Client: The target is the RRM domain of human U1 small nuclear ribonucleoprotein A.

Target sequence: HTIYINNLNEKIKKDELKKSLYAIFSQFGQILDILVSRSLKMRGQAFVIFKEVSSATNALRSMQGFPFYDKPMRIQYAKT

Starting minibinder: MEELRRKIREARERLERASTPEEYEEAFRLVREVFEELERRREELRRRGGERFERVYRQLRLGAEGEYRNIVADAAMQRVQLESLEKILSQ

Backbone model:
């Protein structure tokens, strides 16, 4: 029940990124966790873990391409 | 700067409370007013906040232009950016 987001602005500090993602995605339902890493392999990526599958589905549909710190979000369902 | 800080606080409060179309429209009107002040002071504020200010400025411009893809998300994003702006002004 997780969405994977990439194409995020890599200059945004981890704490601000998590706060902003929480603020814009909480409308879709309860968020269990937001995972962000600034490692070279994981930079510009995030996972938003929802309690409900429907929340993840609605978020993906509603927020695809949302302009977020100068870059449109690219959102997919998480494979795992 | 005191007047700008007051406008920022008011805009944040309106964005936080908004629930009807009219309330969102009013909140975004205040965001536009804040953005217009940032435009007038851009050089000063860029010196003060650097790239952080420029990112905030560009994001607030989207709110000021009024082209919303998801008004709840756009309002939340503007509220986050206004908070960042307050931090820049407090440095």
């Amino acid at each position: 029940h997780t969405i994977y987001i990439n194409n995020l602005n890599e200059k945004i500090k981890k704490d601000e990124l998590k706060k902003s993602l929480y603020a814009i995605f909480s409308q879709f339902g309860q968020i269990l966790d937001i995972l962000v890493s600034r490692s070279l392999k994981m930079r510009g990526q995030a996972f938003v873990i929802f309690k409900e599958v429907s929340s993840a589905t609605n978020a993906l549909r509603s927020m695809q391409g949302f302009p977020f710190y100068d870059k449109p979000m690219r959102i997919q369902y998480a494979k795992t | 700067m005191e007047e700008l800080r007051r406008k920022i606080r008011e805009a944040r409060e309106r964005l936080e409370r908004a629930s009807t179309p009219e309330e969102y429209e009013e909140a975004f009107r205040l965001v536009r007013e804040v953005f217009e002040e940032l435009e007038r002071r851009r050089e000063e504020l860029r010196r003060r906040g650097g790239e952080r200010f420029e990112r905030v400025y560009r994001q607030l411009r989207l709110g000021a232009e009024g082209e919303y893809r998801n008004i709840v998300a756009d309002a939340a994003m503007q509220r986050v950016q206004l908070e960042s702006l307050e931090k820049i002004l407090s440095q």

Consultant: All structures and binding effects discussed here are computed predictions, not measurements.

Client: What does the first step, I71P in the binder's helix 4, do?

Consultant: Predicted binding is improved, so this becomes the template, the design we build on. Neither residue holds a contact with the target, and binder N70 and D74 stop resting against target M63 and F66, respectively. The contacts don't explain the gain, though proline may steady the start of the helix.

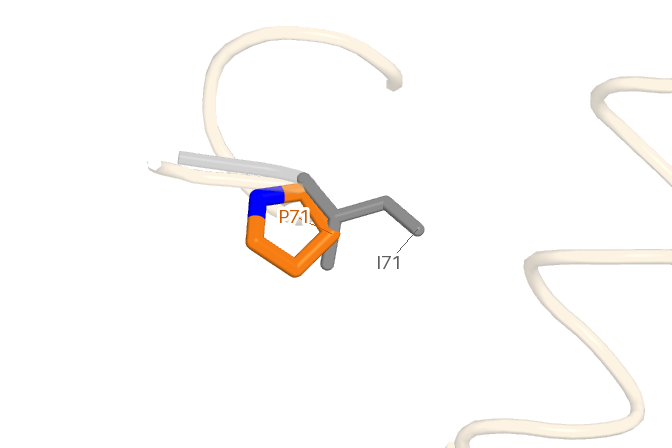
I71P, with the old side chain gray and the new one orange; target residues, blue in close-ups, are too distant to appear here. Here and below, any dashes link polar atoms that lie close in one sampled model; the description keeps to bonds found in a majority of the models.

Client: What about E39R in helix 2 with M77F in helix 4?

Consultant: Predicted binding is about unchanged, and the template stays. Position 39 has no lasting target contact either way. Binder M77 lies against target I24, F68 and Y69, and the phenyl ring also reaches S20. Meanwhile, helix 3 gains contact with target Y69 but loses P67.

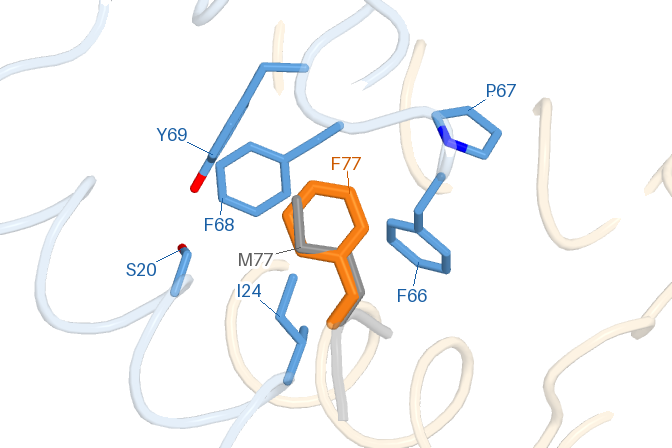
M77F among target S20, I24, F66, P67, F68 and Y69.

Client: And M77F alone?

Consultant: It also scores level with the template and is not kept. The ring adds target S20 and F66, but binder Q59 and L62 let go of target P67, so gains and losses may cancel.

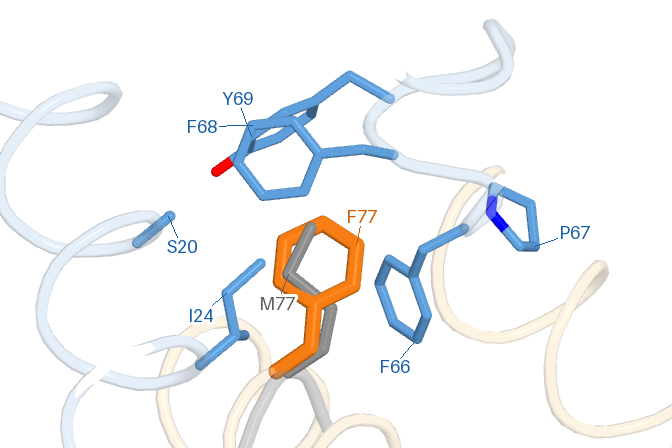
M77F with target S20, I24 and F66 through Y69.

Client: Suppose helix 4 takes two leucines, V72L and M77L.

Consultant: The model sees little difference, so neither is adopted. Binder L72 meets target Q27 as valine does, while L77 keeps target F68 and Y69 and trades I24 for F66. This hydrophobic patch seems to tolerate several nonpolar shapes.

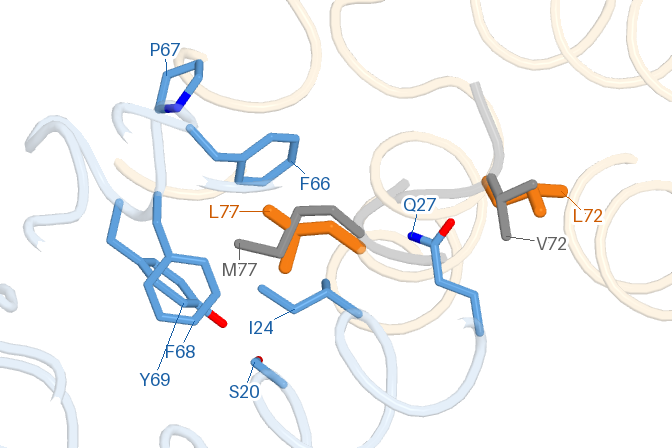
V72L and M77L near target I24, Q27, F66, F68 and Y69.

Client: How does E51W in helix 3 fare?

Consultant: It is computed to be unfavorable and is dropped. The glutamate has no stable target partner, and tryptophan only grazes target K11. Binder R55 gains a salt bridge to target E16, but helix 3 loses packing against target P67 and D70, which may cost more.

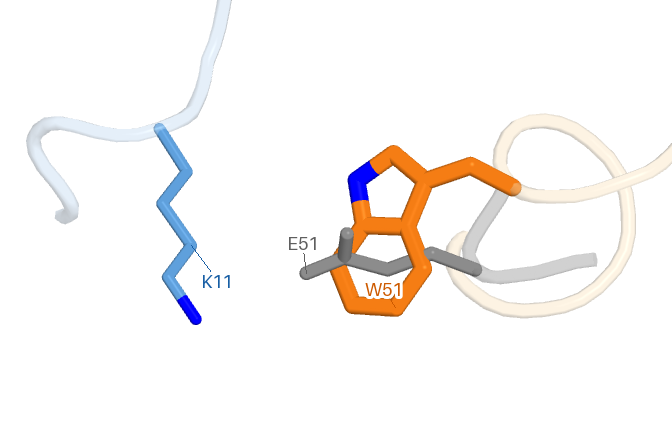
E51W beside target K11.

Client: What if Q59W in helix 3 comes with Q81Y in helix 4?

Consultant: Predicted binding is essentially unchanged, so both glutamines stay. Binder Q59 hydrogen-bonds to the target backbone at P67 and Y69, whereas tryptophan leans on target I12, Y69 and D70. Binder Q81 hydrogen-bonds to target Y69; tyrosine lies against that residue and bonds to its backbone.

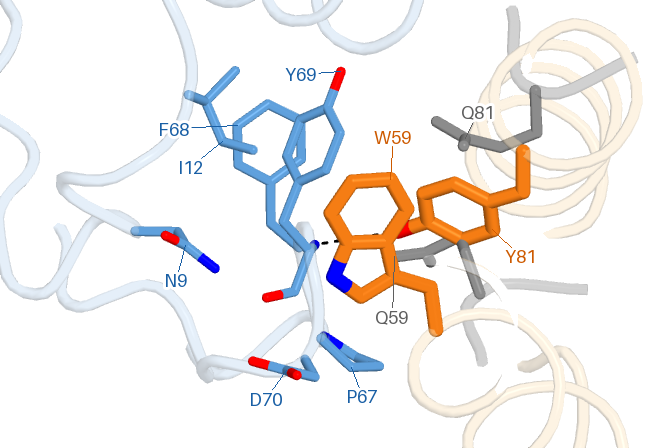
Q59W and Q81Y near target I12, P67, Y69 and D70.

Client: And V80L with Q81F, both in helix 4?

Consultant: That pair scores far below the template and is discarded. Leucine presses against target K19 and S20, where valine makes only light contact with the target. Phenylalanine meets target Y69 but cannot keep glutamine's hydrogen bond, and binder R58 loses its salt bridge to target D70. The polar losses may be responsible, but neither replacement is isolated.

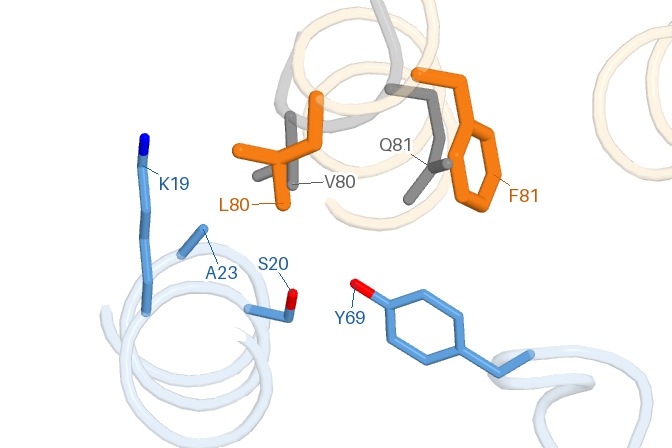
V80L and Q81F with target K19, S20, A23 and Y69.

Client: What happens with A73G in helix 4?

Consultant: Predicted binding is reduced, so alanine stays. Its methyl group nestles against target M63 and F66, while glycine merely brushes target I24, Q27 and F66. Glycine probably leaves a gap and may also loosen the helix.

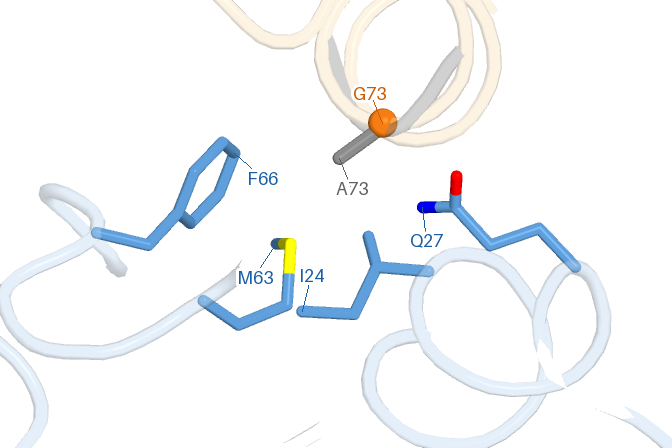
A73G facing target I24, Q27, M63 and F66.

Client: What does Q59W do by itself?

Consultant: By the model, this design is far less likely to bind, and it is set aside. It has no reliable placement on the target, so nothing can be said about what replaces glutamine's backbone bonds. The contrast with the earlier pair suggests that Q81Y compensates there.

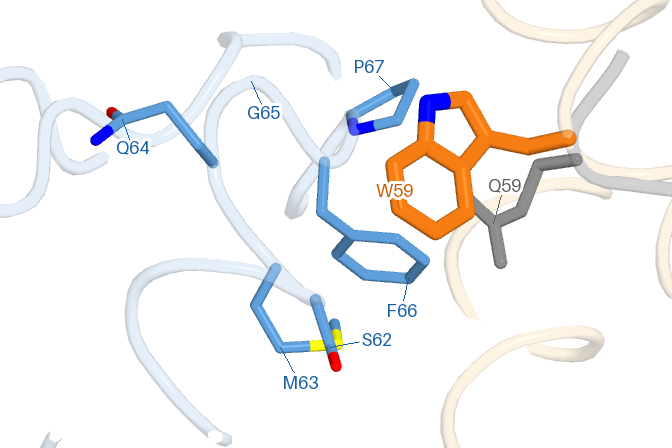
Q59W, with the old binder overlaid on the new pose, near target S62 through P67.

Client: How about D74V in helix 4?

Consultant: It scores about the same, and the template stands. Aspartate and valine both just skim target F66, so removing the charge seems to offer little.

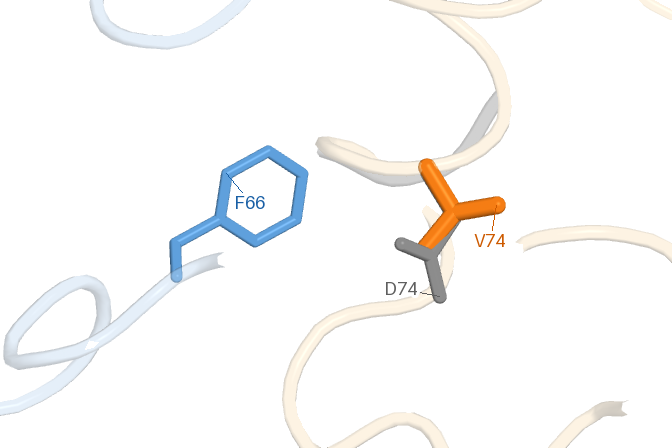
D74V next to target F66.

Client: And R58Y in helix 3 together with D74I?

Consultant: This step is computed to be strongly unfavorable and is not kept. Isoleucine does settle against target F66, but tyrosine gives up arginine's packing and salt bridge with target D70. Binder Q81 also loses its hydrogen bond to target Y69. Losing the charge pair is a plausible cause, although the two replacements can't be separated.

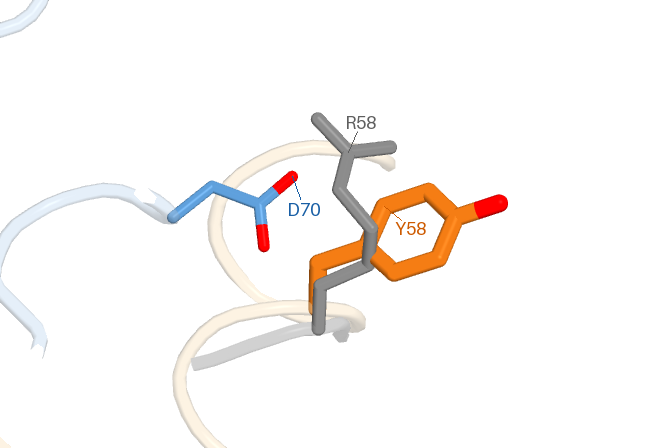
R58Y with target D70.

Client: What comes of F35L in helix 2 combined with M77F?

Consultant: The pair scores above the template, and both are carried forward. Binder F77 again adds target S20 and F66 to methionine's contacts. Binder Q59 leaves target P67, but gains packing with Y69 and a hydrogen bond to D70. Position 35 has no persistent target contact before or after. Since M77F alone is neutral, F35L appears to contribute indirectly, perhaps by adjusting how the binder's helices fit together.

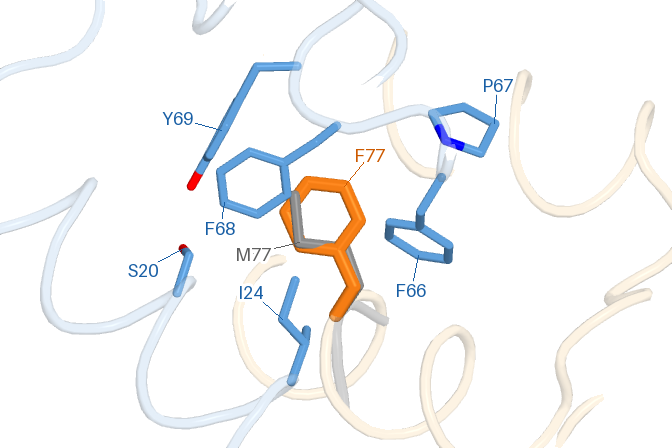
M77F surrounded by target S20, I24, F66, P67, F68 and Y69.

Client: How does A73G behave on this template?

Consultant: It scores below it, and alanine is retained. Packing against target M63 and F66 fades to glancing contact, and binder A76 and F77 lose target A23 and S20, respectively. The methyl group seems to matter in both backgrounds.

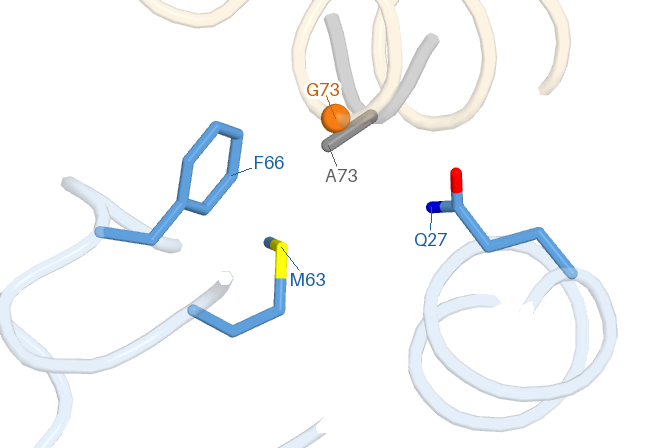
A73G near target Q27, M63 and F66.

Client: What about L62N in helix 3?

Consultant: Predicted binding is slightly improved, and N62 joins the template. Leucine hardly reaches target D70, whereas asparagine hydrogen-bonds to it. An amide is probably a better neighbor for that carboxylate than a hydrocarbon is.

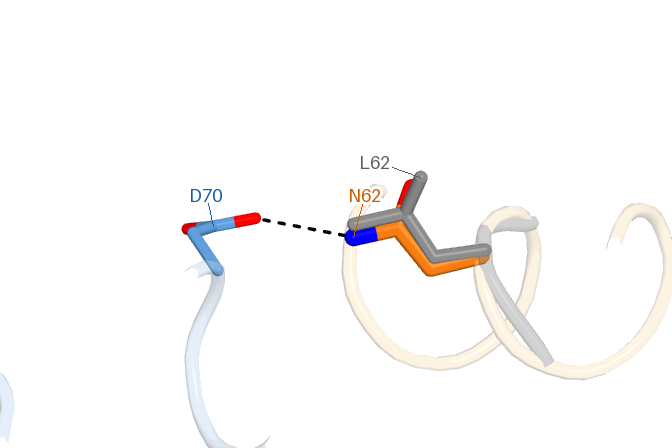
L62N beside target D70.

Client: Suppose the binder takes Q59Y and Q81Y.

Consultant: Predicted binding is sharply reduced, so the template holds. The glutamines supply hydrogen bonds to target Y69 and D70, while the double tyrosine design finds no trustworthy pose. The rings may fit poorly, but there are no contacts to confirm it.

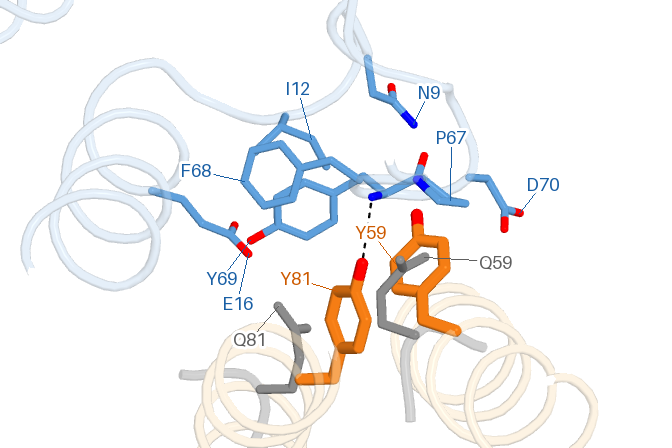
Q59Y and Q81Y with target I12, E16, Y69 and D70.

Client: What if F77M restores the binder's original methionine?

Consultant: That scores far below the template, so phenylalanine stays. Methionine keeps target F68 and Y69 but loses S20, I24 and F66. With binder L35 and N62 present, the ring's wider reach appears important, even though the two residues score alike in the earlier background.

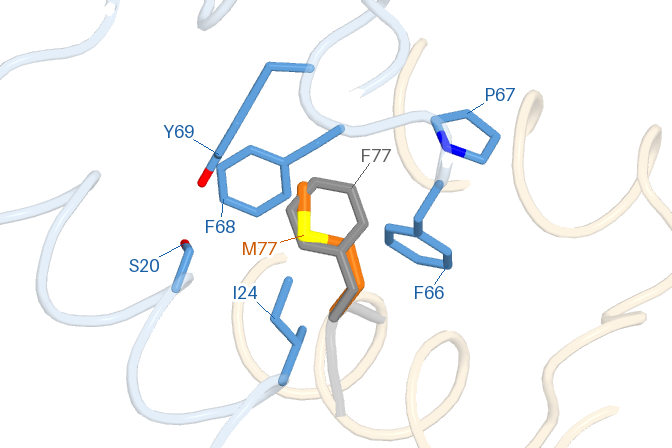
F77M among target S20, I24, F66, F68 and Y69.

Client: And Q59W on the current template?

Consultant: It is computed to be very unfavorable and is left out. Tryptophan touches target I12 and Y69 and still bonds to D70, but loses glutamine's hydrogen bond to the Y69 backbone. Binder R58 also loses its salt bridge to target D70, suggesting that the bulky ring disturbs its neighbors.

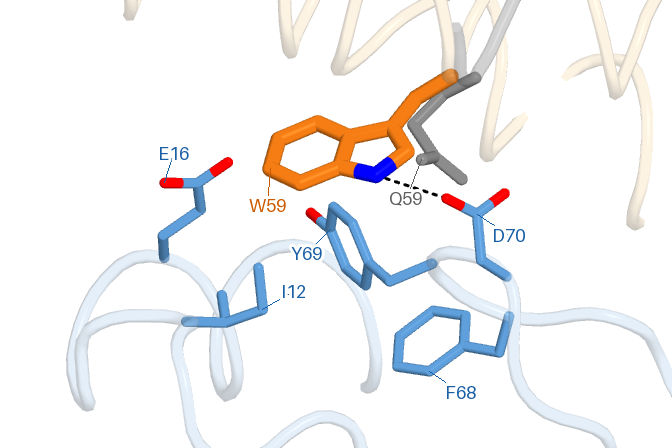
Q59W near target I12, E16, F68, Y69 and D70.

Client: What about the polar replacements Q59R and Q81S?

Consultant: The design is much less likely to bind, by the model, and neither is kept. No dependable pose emerges, so new contacts can't explain it. Arginine may be too long, or serine too short, to reproduce the glutamines' hydrogen bonds.

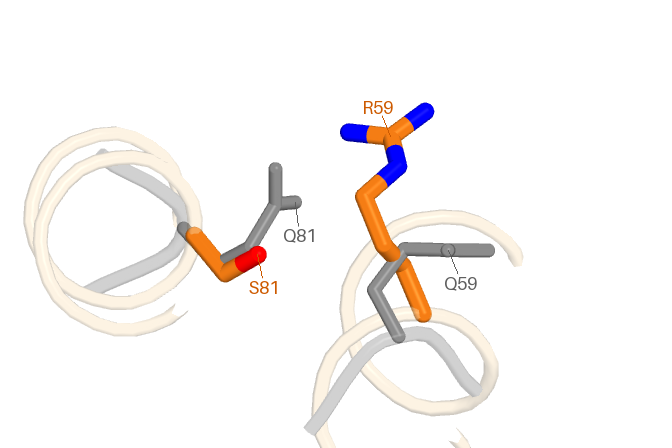
Q59R and Q81S, with the old binder overlaid on the new pose and no target residue near enough to draw.

Client: Which design is best overall?

Consultant: The one carrying F35L, L62N, I71P and M77F. It scores far above the start, and its interface is predicted with confidence.

Final sequence: MEELRRKIREARERLERASTPEEYEEAFRLVREVLEELERRREELRRRGGERFERVYRQLRNGAEGEYRNPVADAAFQRVQLESLEKILSQ

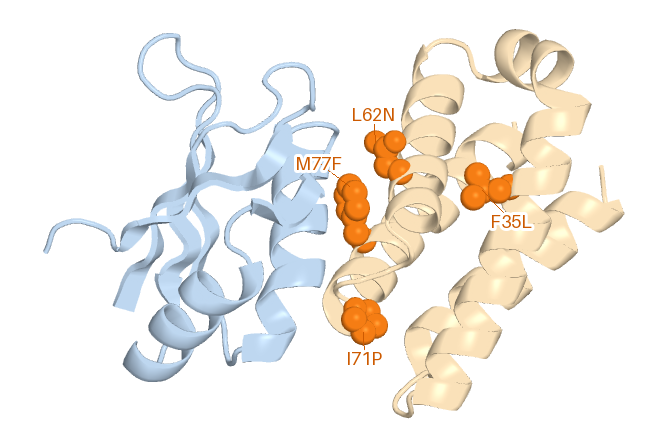
The final complex, with the target pale blue, the binder pale orange and side chains that differ from the start as orange spheres.

Client: So what does this target want from a binder?

Consultant: The predictions favor a nonpolar center on helix 4. Binder F77 spans target S20, I24, F66, F68 and Y69, with its advantage seen only alongside binder L35. Small A73 fits against target M63 and F66, with binder V72 and A76 packing nearby and proline preferred at 71.

Around that center, they favor matched polar groups. Binder R58, Q59 and N62 converge on target D70, while binder Q59 and Q81 hydrogen-bond to target Y69. Binder N70 bonds to the backbone of target S62, and binder E83 pairs with target K19, though no step varies either.

They argue against glycine at binder position 73, returning 77 to methionine in the final design, and trading polar residues at 51, 58, 59 or 81 for aromatic rings. Designs with those trades are at best neutral, and usually far less likely to bind by the model.